# Side-chain replacements in a minibinder for FliS

The target is the flagellar export chaperone FliS from Campylobacterales: MTTEELLKQQQATDEENNSAVQAYKRNNLHIESKIKLVEALYEGILRFNSNLIKAIEENDVEAKVEWANKSSSIFIELMNALDMDSEGTIAQYLQGLYSQQLQYLFEANRDNDIEKVELVNKVVRGLLEAWREVAFEQK

The starting design is a 66-residue minibinder: MDAWIREHAKTMFLLLIAYREARREGSPEARAKAARIEAYMREGLPDLEAYLRTGEPPPPRPLDDL

Co-folded model of the target and the binder:
């Protein structure tokens, strides 16, 4: 299953129930609130991936699928919030990065591959730390 | 935690801020700066992918022209 096919599948499931996406689309949030939302989304991924690792270790397939889907949904929210206005913007860098993480989560779920989940966490923790540092500097 | 990934991500976020400011300004000089930022950032994901594959930091790329 390609990253594009995975995105279509997750988007069809998430669109009706995702209030965070609706808030982004309405663009009601103060800049500081948008900064905090992204931080919370990165923190959420790390929490869901911790539970995913535990589910893999315990051979709990139902929990594994649940936590992998929850983590993937956050990446899809992040990707949907990107302004994909044309041509080589930072949005394309983040789009590609988030797509790669979705592919890693799909492979981790398929193969019970904790190392792939840890790679996702390594990237997301780096993003979170960098995001916090940049947000602090803007105050 | 992984210092290279944190610094790489910080650079990309700061370049996003600079890119948005240049696009909002819109002068010919600002548009040229935005184009240089875009060119720099095209290598960002390949750099990250290479680092994740090898564990070796790629050679640093200078920011002097941005």
């Amino acid at each position: 299953m390609t990253t594009e096919e995975l995105l279509k599948q997750q988007q069809a499931t998430d669109e009706e129930n995702n209030s965070a996406v609706q808030a982004y689309k309405r663009n009601n949030l103060h800049i500081e609130s948008k900064i905090k939302l992204v931080e919370a989304l990165y923190e959420g991924i790390l929490r869901f991936n911790s539970n995913l690792i535990k589910a893999i270790e315990e051979n709990d397939v139902e929990a594994k699928v649940e936590w992998a889907n929850k983590s993937s949904s956050i990446f899809i929210e992040l990707m949907n919030a990107l302004d994909m206005d044309s041509e080589g913007t930072i949005a394309q860098y983040l789009q590609g990065l988030y797509s790669q993480q979705l592919q890693y989560l799909f492979e981790a779920n398929r193969d019970n591959d904790i190392e792939k989940v840890e790679l996702v966490n390594k990237v997301v923790r780096g993003l979170l730390e960098a995001w916090r540092e940049v947000a602090f500097e803007q105050k | 935690m992984d210092a290279w990934i944190r610094e790489h991500a910080k650079t990309m976020f700061l370049l996003l801020i600079a890119y948005r400011e240049a696009r909002r300004e819109g002068s010919p000089e600002a548009r040229a700066k935005a184009a240089r930022i875009e060119a720099y950032m095209r290598e960002g994901l390949p750099d990250l992918e290479a680092y994740l594959r090898t564990g070796e930091p790629p050679p640093p790329r200078p920011l002097d022209d941005l």

The site combines a helical stretch of FliS carrying I90, Y93 and L97 with another running from K122 to Q138. Binder helix 1 lies against both, while helix 2 mainly meets the first.

All structures and outcomes here are computed, and none is measured. Each variant is compared with the baseline, the best design so far.

## A9F

What happens when A9, in binder helix 1, becomes phenylalanine? The modelled interface improves. Alanine touches only target L127, whereas the ring also reaches L97, V123 and G126, probably filling nonpolar space between the target helices. Although binder L48 loses contact with L97, this variant becomes the baseline.

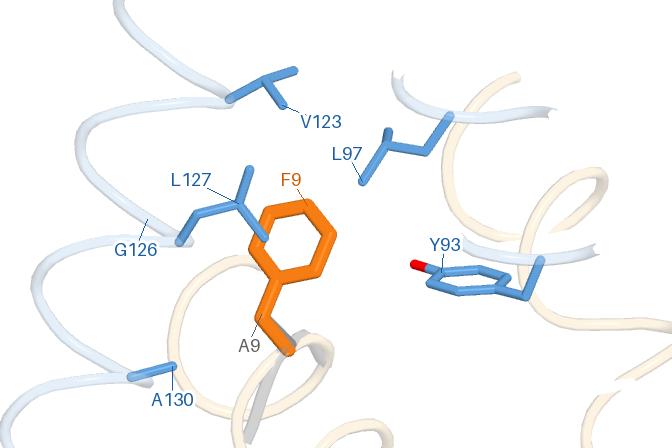
A9F near target L97, V123, G126 and L127, with the old side chain gray, the new one orange and target residues blue. The close-ups each come from a single predicted structure, whose polar contacts are dashed; the text counts only contacts that most of the models share.

## M12F/L16Y/L45V

How do two new rings in helix 1 and a smaller residue in helix 2 fare? Computed binding goes down, so the baseline stays. F12 adds target I90 and L94 to its Y93 contact, and Y16 adds E87 to I90. V45, however, keeps only Y93, giving up G96 and L97. That shorter reach may outweigh the additions, though no replacement is tested alone.

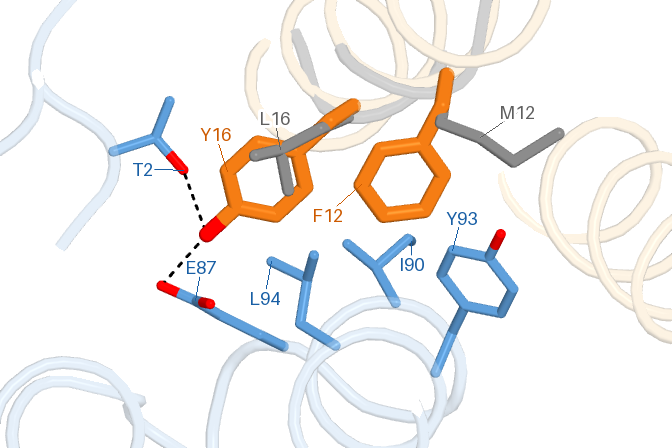
L16Y and M12F beside target E87, I90, Y93 and L94.

## I5L/L16E/E49L

What follows from placing leucines at 5 and 49 and glutamate at 16? The result is a predicted gain, and all three are carried forward.

L5 rests against target K122, as isoleucine does. L49 packs against Q100, where the baseline's glutamate has no stable contact. E16 retains I90, adds G88 and hydrogen-bonds to the backbone of T89 and I90. Backbone NH groups at the start of a helix lack partners within it, so a carboxylate plausibly suits this spot. The gain belongs to the set, and comes despite binder R20 losing its salt bridge to E87.

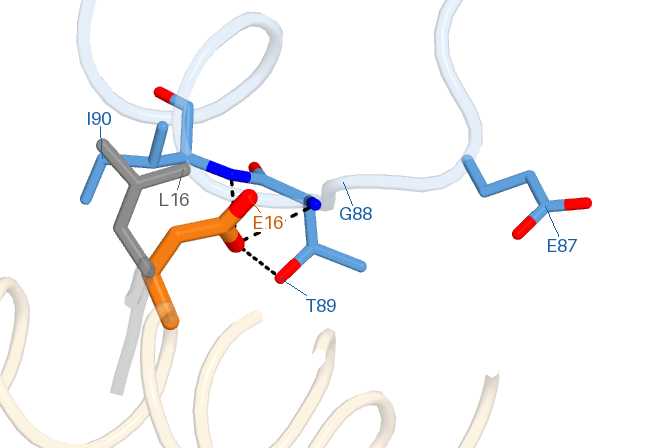
L16E beside target E87, G88, T89 and I90.

## K33R

Does exchanging lysine for arginine in helix 2 matter? Computed binding is essentially unchanged. Both are positively charged and neither holds a contact with FliS. The baseline keeps K33.

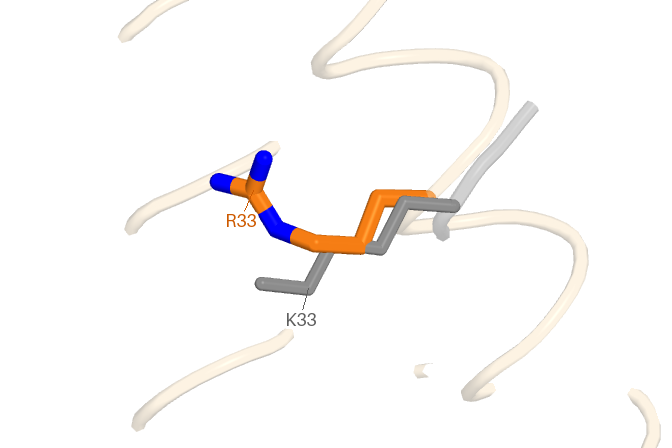
K33R, with no target residue near enough to draw.

## F9A/R23M

What if position 9 returns to alanine while R23, also in helix 1, becomes methionine? The pair is predicted to be tolerated, without displacing the baseline. A9 keeps only target L127, and M23 gives up the salt bridge to E87, while binder H8 gains packing against Y93. These contacts do not explain why so little changes. The ring's earlier benefit may depend on the surrounding sequence.

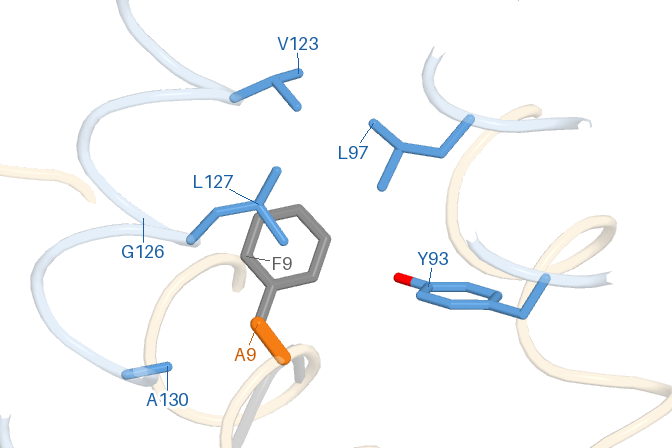
F9A near target Y93, L97, V123, G126 and L127.

## K10R/F13P/E16S

How does helix 1 respond to arginine, proline and serine together? The modelled interface deteriorates sharply, and the set is dropped. F13 packs against target I90, A130, W131 and V134, but proline only grazes I90 and may also distort the helix. S16 lacks glutamate's backbone hydrogen bonds, and R10 keeps the salt bridge to E133 but loses E137. Any of these could contribute.

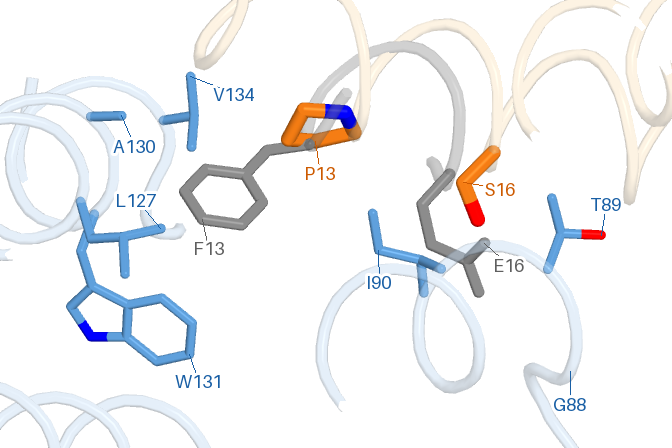
F13P and E16S near target T89, I90, A130, W131 and V134.

## F9Y/E16L/L63F

What do tyrosine at 9, leucine at 16 and phenylalanine at loop position 63 bring? They bring a large predicted loss and are not kept. The binder cannot be placed reliably, so its new contacts are unknown. Y9 might push a hydroxyl into nonpolar surroundings, and leucine cannot make the side-chain hydrogen bonds of E16. L63 has no lasting target contact to lose.

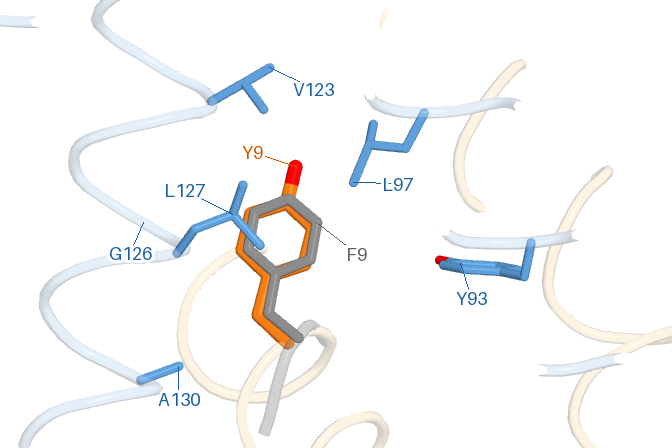
F9Y with target Y93, L97, V123, G126 and L127.

## E16L/L48F

What is the effect of leucine at 16 with a ring at 48 in helix 2? Computed binding falls steeply, leaving the baseline in place. L16 touches target E87 and I90 but loses the bonds to the backbone. F48 adds Y93 to its L97 contact, while binder F9 loses Y93 and L45 loses G96. Missing hydrogen bonds and crowding are both plausible causes.

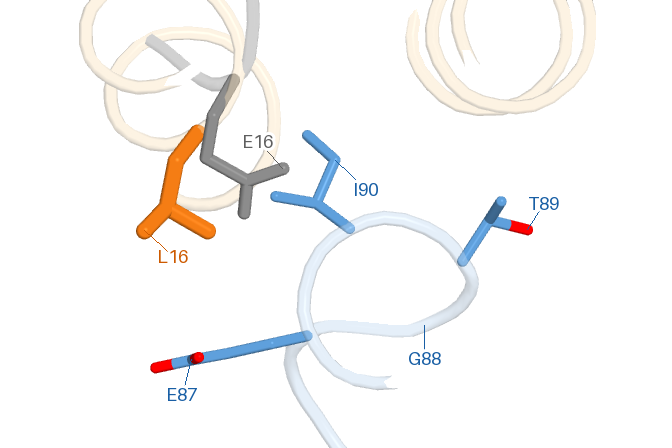
E16L beside target E87, G88, T89 and I90.

## E16Y/E38D/L45F

How do rings at 16 and 45 combine with a shorter acid at 38? The combination is predicted to be damaging and is set aside. Y16 packs against target E87 and I90 without glutamate's hydrogen bonds. In helix 2, D38 adds several hydrogen bonds to T89, and F45 has the same partners as leucine. New bonds from 38 apparently fail to offset the other changes.

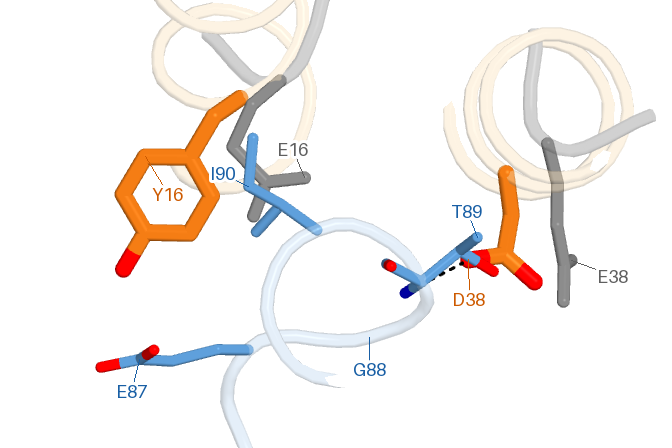
E16Y and E38D around target E87, G88, T89 and I90.

## R53E

Does reversing the charge at 53 in helix 2 have an effect? The modelled interface is about as good as before. Neither side chain engages FliS consistently, which probably explains the indifference. R53 stays.

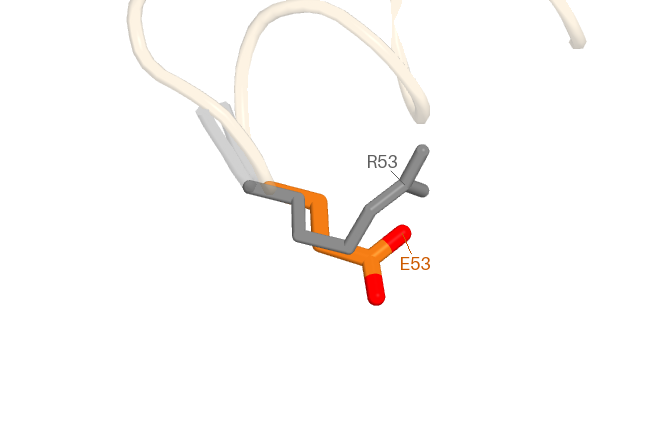
R53E, with no target residue within drawing range.

## M41I/L48A

What comes of isoleucine at 41 and alanine at 48, both in helix 2? The pair is predicted to be advantageous and joins the baseline. I41 keeps target T89 and trades I90 for Y93. A48 gives up L97 and only brushes Y93. Less bulk might let the helix settle more comfortably, but the contacts give no clear explanation, and neither replacement can take sole credit.

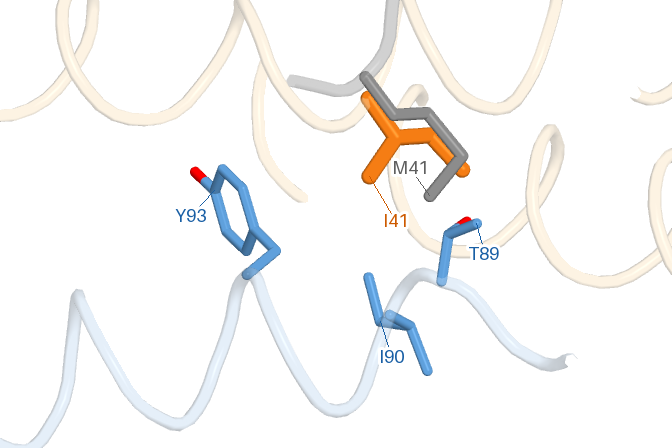
M41I beside target T89, I90 and Y93.

## E16Y/R42A/L49E

What happens with tyrosine at 16, alanine at 42 and glutamate restored at 49? Computed binding goes down, and none is retained. Baseline E16 now bonds to target T89 itself as well as to the backbone, and Y16 forfeits all these bonds. E49 only skims G96 and Q100, where leucine packs against Q100. Position 42 has no stable contact either way, making 16 and 49 the likelier causes.

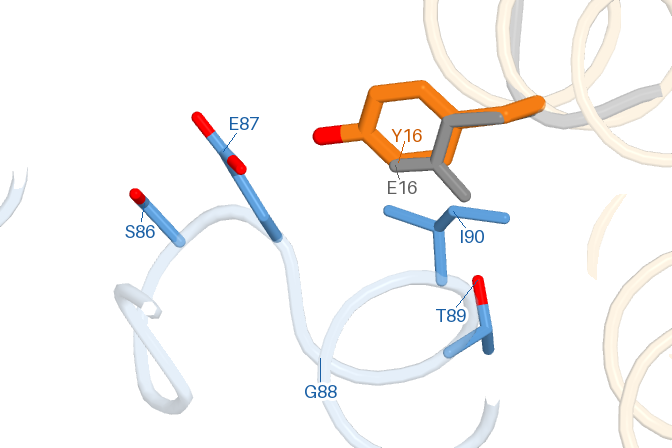
E16Y near target E87, G88, T89 and I90.

## F9L/E16L

How do leucines at both 9 and 16 perform? A large predicted loss follows, so the baseline holds. L9 keeps target Y93, G126 and L127 but no longer reaches L97 or V123. L16 retains only its packing against I90. Since even alanine at 9 is tolerated in an earlier variant, the missing E16 hydrogen bonds are the stronger suspect.

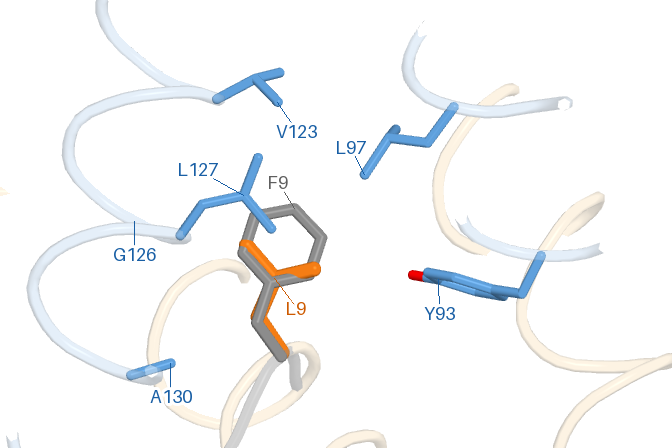
F9L among target Y93, L97, V123, G126 and L127.

## E38F/L45F/A48Q

What results from enlarging three side chains in helix 2? The modelled interface deteriorates, and the variant is discarded. F38 makes only glancing contact with target T89 and Q92, where glutamate packs against T89. F45 keeps leucine's partners, Q48 just grazes Y93 and L97, and binder L49 loses Q100. The added bulk may disturb how the helix sits.

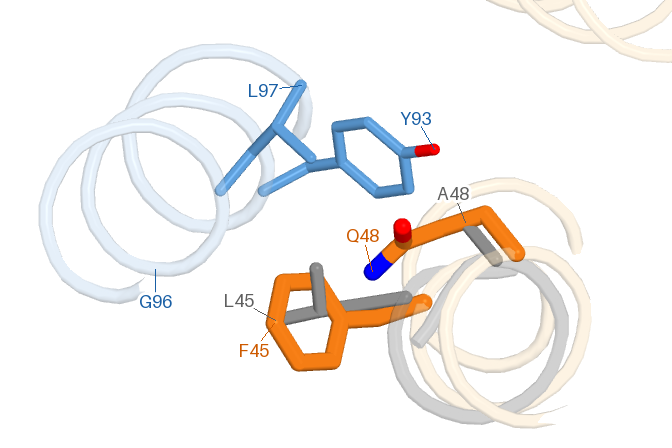
L45F and A48Q near target Y93, G96 and L97.

## F13Y/E16I/E38K

What about tyrosine at 13, isoleucine at 16 and lysine at 38? This set is predicted to be severely damaging and is not adopted. Y13 keeps target W131 and V134 but loses I90 and A130, perhaps because its hydroxyl fits poorly. I16 touches I90 without hydrogen bonding, while K38 still packs against T89. The changes at 13 and 16 probably matter most.

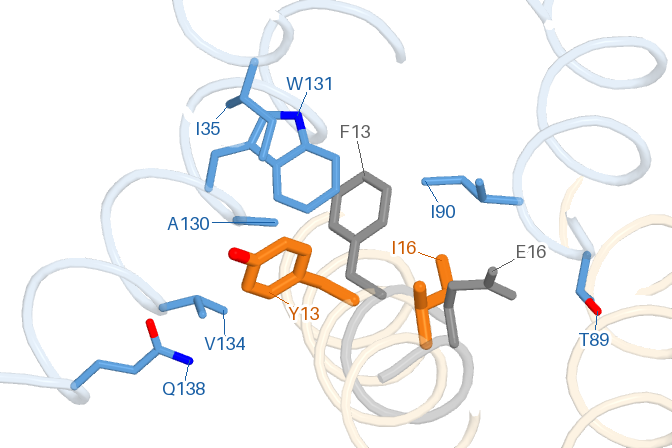
F13Y and E16I near target T89, I90, A130, W131 and V134.

## R6K/F9I/R42Q

How does the design take lysine at 6, isoleucine at 9 and glutamine at 42? Computed binding holds about level, and the baseline is unchanged. I9 loses target Y93, L97 and V123, keeps G126 and L127, and adds A130. In helix 1, K6 gains a salt bridge to E133, while Q42 in helix 2 hydrogen-bonds to Q92. These may compensate, or the lost packing may cost little.

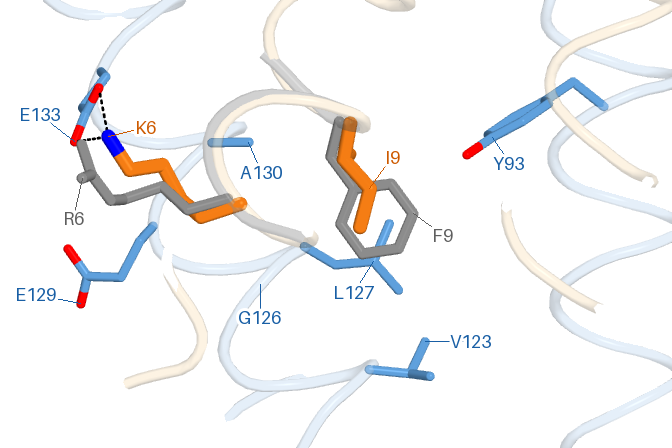
F9I and R6K near target G126, L127, E129, A130 and E133.

## What FliS wants from a binder

The best design carries I5L/A9F/L16E/M41I/L48A/E49L. It is predicted to be far better than the start, with a confidently modelled interface.

Its sequence is: MDAWLREHFKTMFLLEIAYREARREGSPEARAKAARIEAYIREGLPDALAYLRTGEPPPPRPLDDL

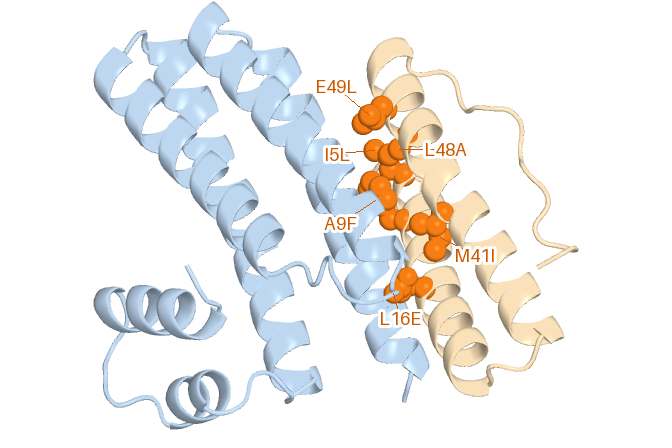
The final complex, with FliS pale blue, the binder pale orange and side chains that differ from the start as orange spheres.

The predictions favor glutamate at binder position 16, hydrogen-bonding to the target backbone at T89 and I90. Every variant that removes it fares worse, although each also changes something else. They favor phenylalanine at 13, against I90, A130, W131 and V134, with proline and tyrosine appearing only in strongly unfavorable sets. Phenylalanine at 9 helps on its own by reaching across L97, V123, G126 and L127, yet alanine and isoleucine are tolerated in later combinations.

Along helix 2, the predictions favor modest nonpolar side chains: I41 against target T89 and Y93, L45 against Y93, G96 and L97, a small A48, and L49 against Q100. Variants with rings at 38, 45 or 48, or valine at 45, all lose ground, so these are choices to avoid, with the caveat that none is tested alone. The replacements at 33 and 53, away from the target, make little predicted difference.